# Nanobody edits against a DUF3850 protein

The target was a DUF3850 domain-containing protein from Syntrophaceae. Its site combined strands bearing basic and aromatic side chains, a short helix and neighbouring loops. All structures and binding effects here were predicted, not measured, and may be mistaken.

Target sequence: MRHELKTDGDVFQAVLDGRKTYELRFDDRDYKIDDELLLREVKYTGEEMRNGKPLVYTGSAILVRVTHILRGPAYGLMEGWVIMSIIRAVKDSQE

Starting nanobody: QVQLVETGGGLVQAGGSLRLSCAASGNISSDIIMGWFRQAPGKQRELVAAINRSGGAFYADSVKGRFTISRDNTKGSVYLQMNSLKPEDTAVYYCAAFDRDLSGGAFFYWGRGTQVTVSS

Numbering runs sequentially along each chain, without an antibody scheme. In the starting model, the nanobody's CDR3 loop lay against target K6, R25 and R29 and reached the helix at G46, M49 and R50. Residues from the framework and all three CDRs covered a patch formed by target F26 and W81. Every edit was made in the nanobody.

## The aromatic patch and CDR3

The first mutant combined I33F in CDR1 with F98V and G104E in CDR3. In the model, these edits rendered the binder less sticky toward the target. Binder I33 had rested on target F26 and D28, F98 had covered target F26 and W81, and G104 had grazed target D8 and V11. The mutant had no reliable pose. Valine may have left the aromatic patch underfilled, or glutamate may have repelled target D8, but the effects could not be separated.

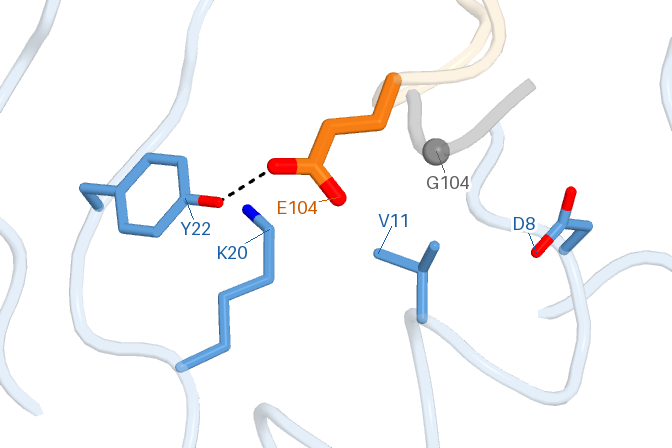
G104E near target D8, V11, K20 and Y22, with the old side chain gray, the new one orange and target residues blue. Here and below, any dashes link polar atoms that lie close in one sampled model; the text goes by what most predictions agree on, which may be fewer bonds.

The way I see it, the CDR3 edits D101W, F107E and Y109P were a predicted loss for binding. Binder D101 had formed salt bridges with target K6 and R29, while F107 lay against target G46 and R50, and Y109 against R50. No placement of the mutant could be trusted. Losing an acid among basic neighbours was one plausible cause, as was losing the rings on the helix.

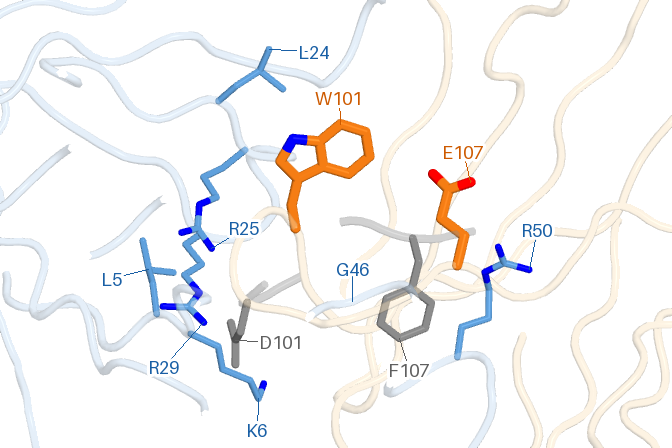
D101W and F107E laid onto the earlier pose, near target K6, R25, R29, G46 and R50.

For the CDR3 mutant with L102W and G104P, the predicted affinity held steady. Tryptophan kept the leucine's contacts with target K6, G46 and M49, reached D8, V42 and T45, and hydrogen-bonded through its backbone to R25. Proline, like glycine, only brushed target D8 and V11. The wider contact brought no net benefit, and the starting design remained the running best.

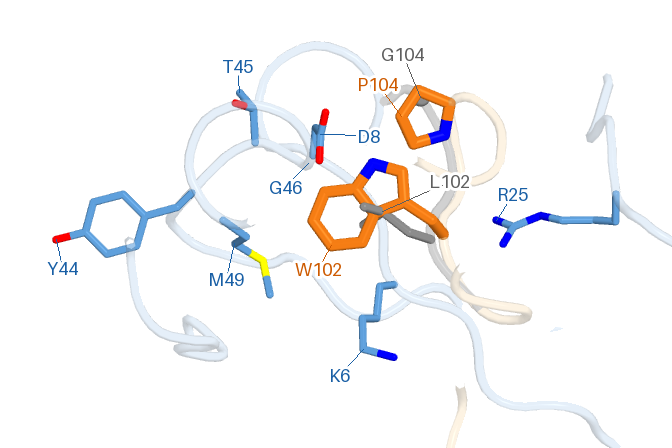
L102W and G104P beside target K6, D8, R25, G46 and M49.

Swapping in D31L, F98M and S103G left a binder predicted to be weaker. In CDR1, D31 had paired with target K6. In CDR3, F98 had covered the aromatic patch, and S103 had hydrogen-bonded to target R25 and the K6 backbone. With a charge, a ring and a hydroxyl removed together, the model found no dependable pose, and no single edit could be blamed.

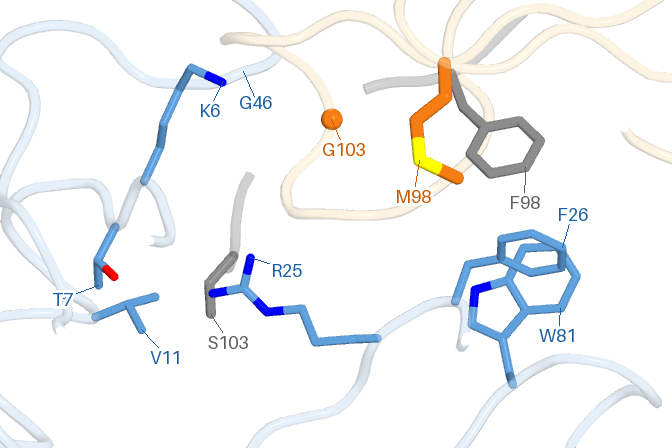
S103G and F98M laid onto the earlier pose, near target K6, R25, F26 and W81.

In the prediction, F98W, L102W and S103R in CDR3 made the binder stickier. Binder W98 covered target F26 and W81 with a larger ring system, while position 102 left target K6 and the helix for W81. R103 traded the serine's hydrogen bonds for packing on target K6, a salt bridge with D8 and a hydrogen bond to the Y44 backbone. Binder D101 also gained a salt bridge with target R25, though F108 largely left W81.

Since L102W had appeared in a neutral mutant, the other edits or the combination probably mattered more. Arginine's length and charge suited reaching an acidic loop residue. All three edits were carried forward in the new running best.

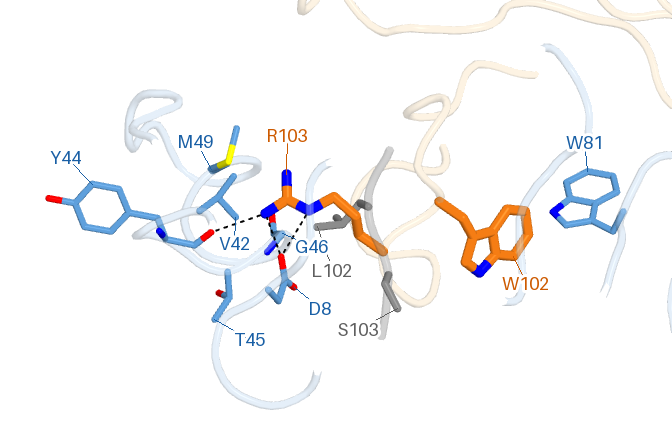
S103R and L102W near target D8, Y44, G46, M49 and W81, with the old binder laid onto the new pose.

## The charged residues along CDR3

As I read the model, R100W, R103L and Y109D amounted to a loss for binding. Binder R100 had lain against target D28 and R29, forming a salt bridge with D28. Tryptophan moved to target K6 instead. L103 gave up the links to target D8 and Y44 and hardly reached V11. D109 replaced packing on target R50 with a salt bridge, but the pose shifted, and that new pair apparently could not offset losing both arginines.

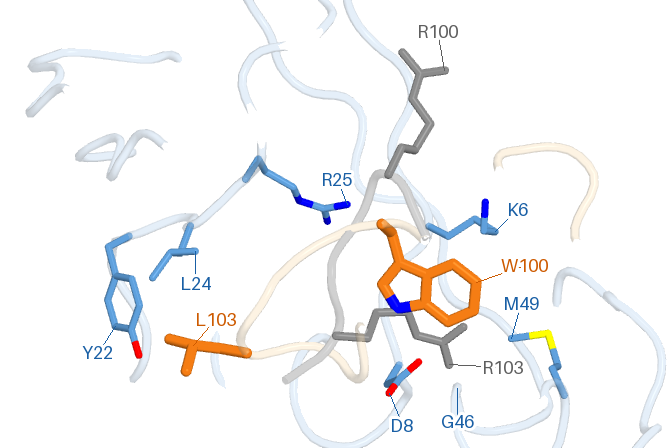
R103L and R100W near target K6, D8, L24 and R25, with the old binder laid onto the new pose.

With F108D alone, the computed affinity stayed about the same. The CDR3 phenylalanine had only skimmed target R50 and W81, so there was probably little to lose. D108 hydrogen-bonded to target R50 through its backbone and framework L47 met target W81, while binder A106 lost its hold on target G46 and R50. The edit was not kept.

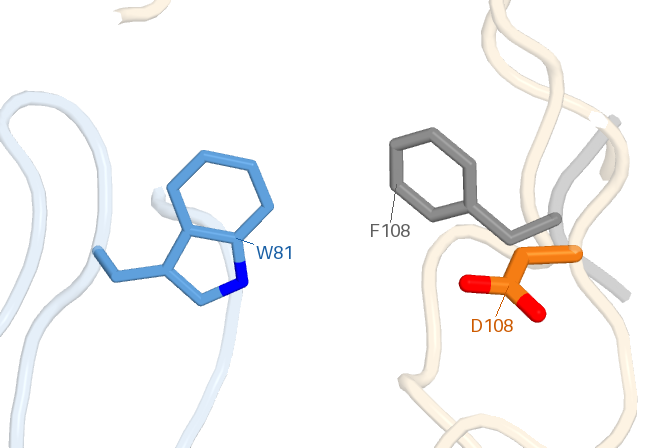
F108D near target W81.

Putting in D101I gave a binder predicted to be far weaker. The aspartate had formed salt bridges with target K6, R25 and R29, hydrogen-bonded to the K6 backbone and rested on L5. The mutant could not be placed reliably. As a lone edit, this singled out position 101 as an anchor, most likely because isoleucine could neither balance the surrounding positive charge nor accept side-chain hydrogen bonds.

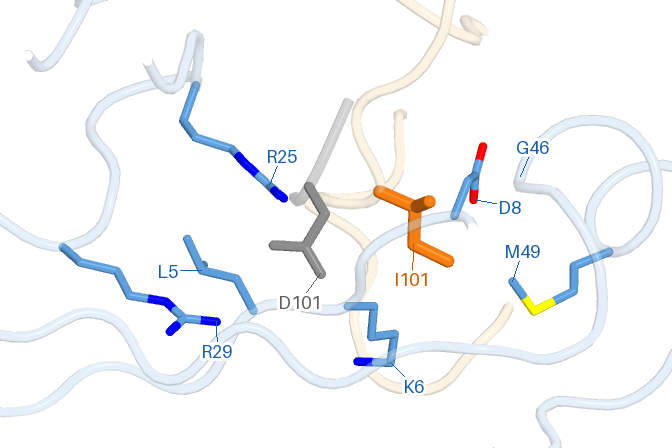
D101I among target L5, K6, R25 and R29.

In the calculation, R100L left the binder less sticky. Leucine settled on target F26, abandoning the arginine's salt bridge with D28. The pose shifted: binder F108 regained target W81, but D99 lost its salt bridge with target K6, and D101 lost its contacts with target L5 and the K6 backbone. Despite sitting near the like charge of target R29, the arginine seemed to help hold CDR3 in place.

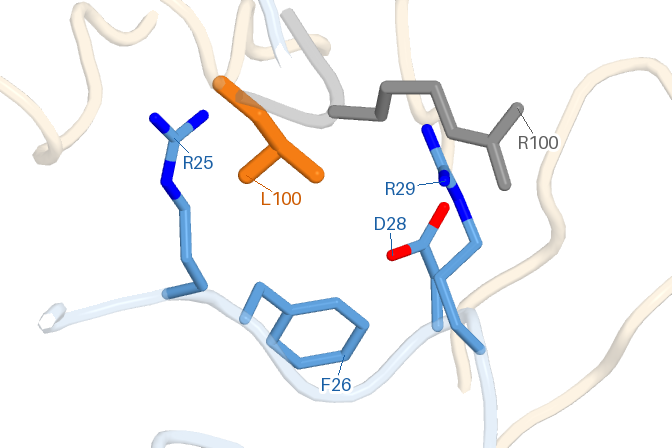
R100L near target R25, F26, D28 and R29.

## The helix face and surrounding loops

By my reading, G56S in CDR2 with F107L in CDR3 was a predicted gain for binding. Position 56 made no lasting target contact before or after, and L107 lay against target G46, M49 and R50 just as phenylalanine had. Leucine may have fitted the helix more comfortably, or serine may have steadied CDR2, but the contacts did not explain the gain. Both edits joined the running best.

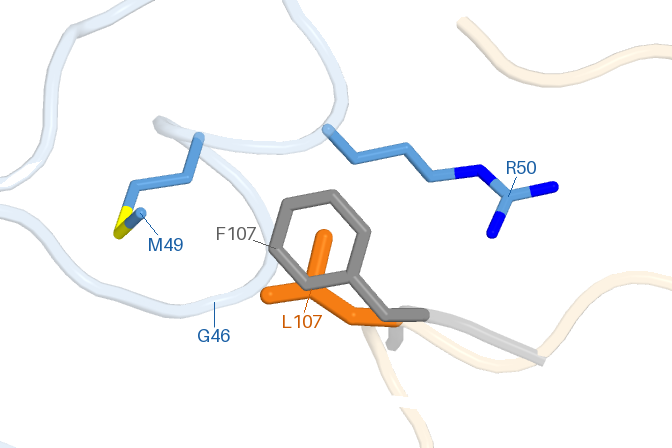
F107L against target G46, M49 and R50.

For the mutant carrying S29D in CDR1 with G104P and F108D, the predicted affinity declined. Binder D29 came only marginally into contact with target L55, and P104, like glycine, made no steady contact. D108 formed a salt bridge with target R50. However, binder R103 lost target G46 and the Y44 backbone, and A106 also left G46, which may have outweighed the new charge pair.

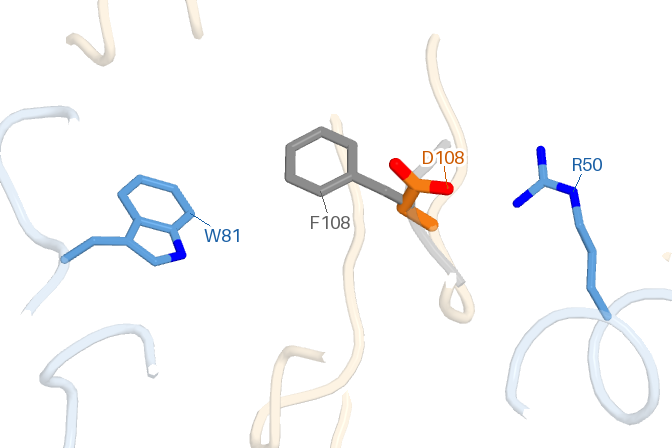
F108D near target R50 and W81.

With I33V, A106G and F108Y swapped in, the binder ended up far weaker in the prediction. The shorter V33 kept target F26 but lost D28. In CDR3, G106 retained a backbone hydrogen bond to target R50 but lost the alanine's packing on G46 and E47. Y108 reached target W81, yet binder N52 stopped packing on target D28 and R103 again lost the Y44 backbone. Trimming two contacting side chains may have loosened the fit, though neither edit was tested alone.

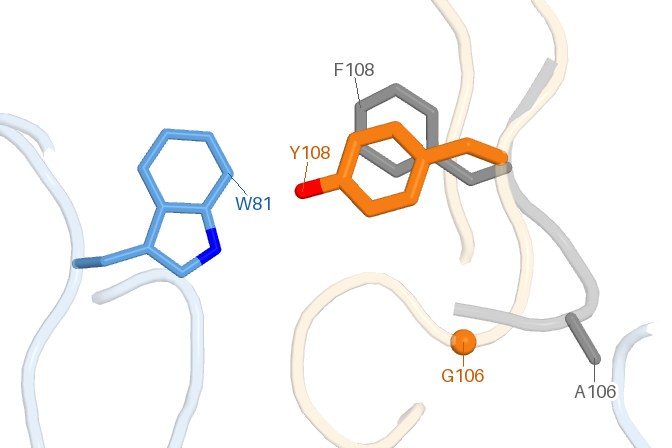
A106G and F108Y near target W81, with the old binder laid onto the new pose.

In the model, D101G, A106Y and F108W rendered the binder far less sticky. G101 lost the aspartate's salt bridges and made only a backbone hydrogen bond with target G46. Y106 left the helix and scarcely met target R25, F26 and W81, while W108 lay on M78 and W81. The pose shifted, and binder D99 and R103 lost their links to target K6 and Y44, respectively. Given D101I, removing the acid was the likeliest cause, although tyrosine may also have been too bulky for the helix face.

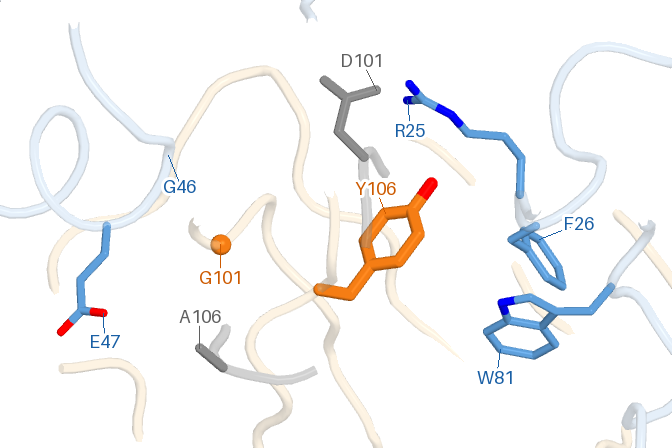
D101G and A106Y near target R25, F26, G46, E47 and W81, with the old binder laid onto the new pose.

To my eye, G104P with F108D was a modelled loss for binding. P104 now touched target L24 and W81, D108 paired with R50, and binder W102 moved to target G46 and M49. Meanwhile binder R103 lost target Y44 and G46, and N52 lost its packing on target D28. Each edit had appeared in a neutral mutant of an earlier design. Together, on this running best, they seemed to rearrange CDR3 at the expense of R103.

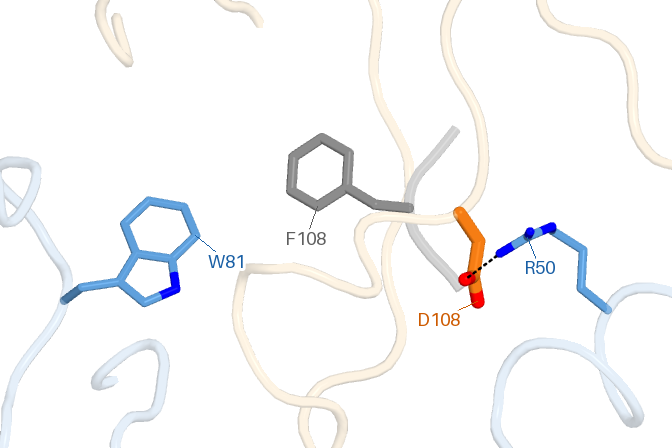
F108D beside target R50 and W81.

For the mutant with S30P, D99F and Y109R, the computed affinity fell sharply. S30 in CDR1 had made no steady contact, but D99 had paired with target K6, and Y109 had rested on target R50. No credible pose emerged. Removing a salt bridge and placing arginine near another arginine were both plausible costs, and proline could have distorted CDR1.

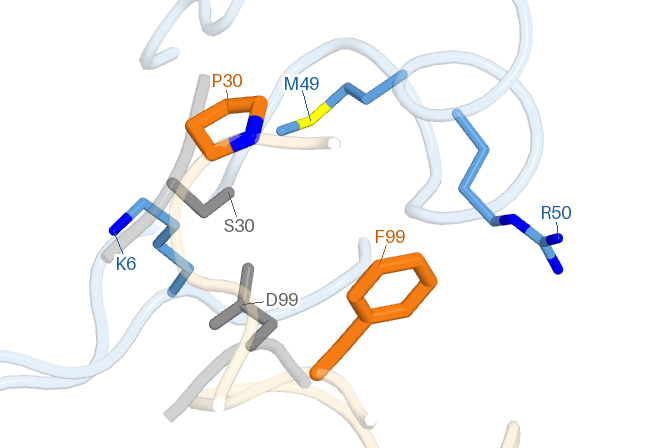
D99F and S30P, with target K6, M49 and R50.

Swapping in R53Y in CDR2 produced a binder predicted to be stronger. Neither arginine nor tyrosine made steady contact with the target, so the contacts offered no explanation. Removing a positive charge may have helped against a site rich in basic residues, or tyrosine may have influenced the loop's shape. The edit was kept.

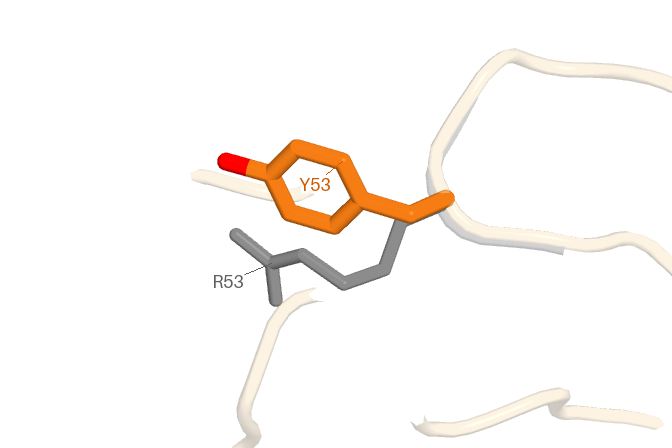
R53Y, with no target residue close enough to be drawn.

## The whole interface

The best design carried R53Y, G56S, F98W, L102W, S103R and F107L. It was predicted to bind far better than the start, with a confidently modelled interface.

Final nanobody: QVQLVETGGGLVQAGGSLRLSCAASGNISSDIIMGWFRQAPGKQRELVAAINYSGSAFYADSVKGRFTISRDNTKGSVYLQMNSLKPEDTAVYYCAAWDRDWRGGALFYWGRGTQVTVSS

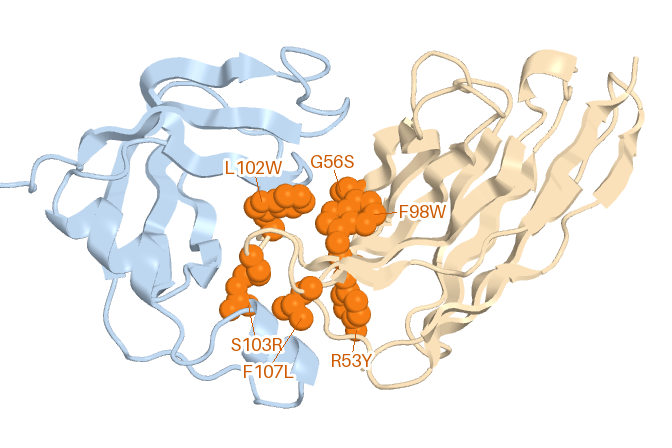
The final complex, with the target pale blue, the binder pale orange and side chains that differ from the start as orange spheres.

The predictions favored matching the target's charges residue by residue. Binder D101, facing target K6 and R29, and R100, paired with target D28, had the clearest support from single edits. Combined edits also pointed to acids at binder 31 and 99 for target K6, and to R103 for target D8 and the Y44 backbone.

Over target F26 and W81, the models favored a large aromatic at binder 98, alongside I33 and the untested F37 and F58. On the target helix, they favored a small alanine at binder 106, leucine at 107 and tyrosine at 109. Binder W102, which ended on target L24, changed partners readily, and Y53 and S56 were retained without steady contacts.

The main things to avoid were uncharged replacements at binder 100 and 101 and, less certainly, edits that pulled R103 away from target Y44. New salt bridges to target R50 never came with a predicted gain, and each appeared in a mutant that had lost established CDR3 contacts.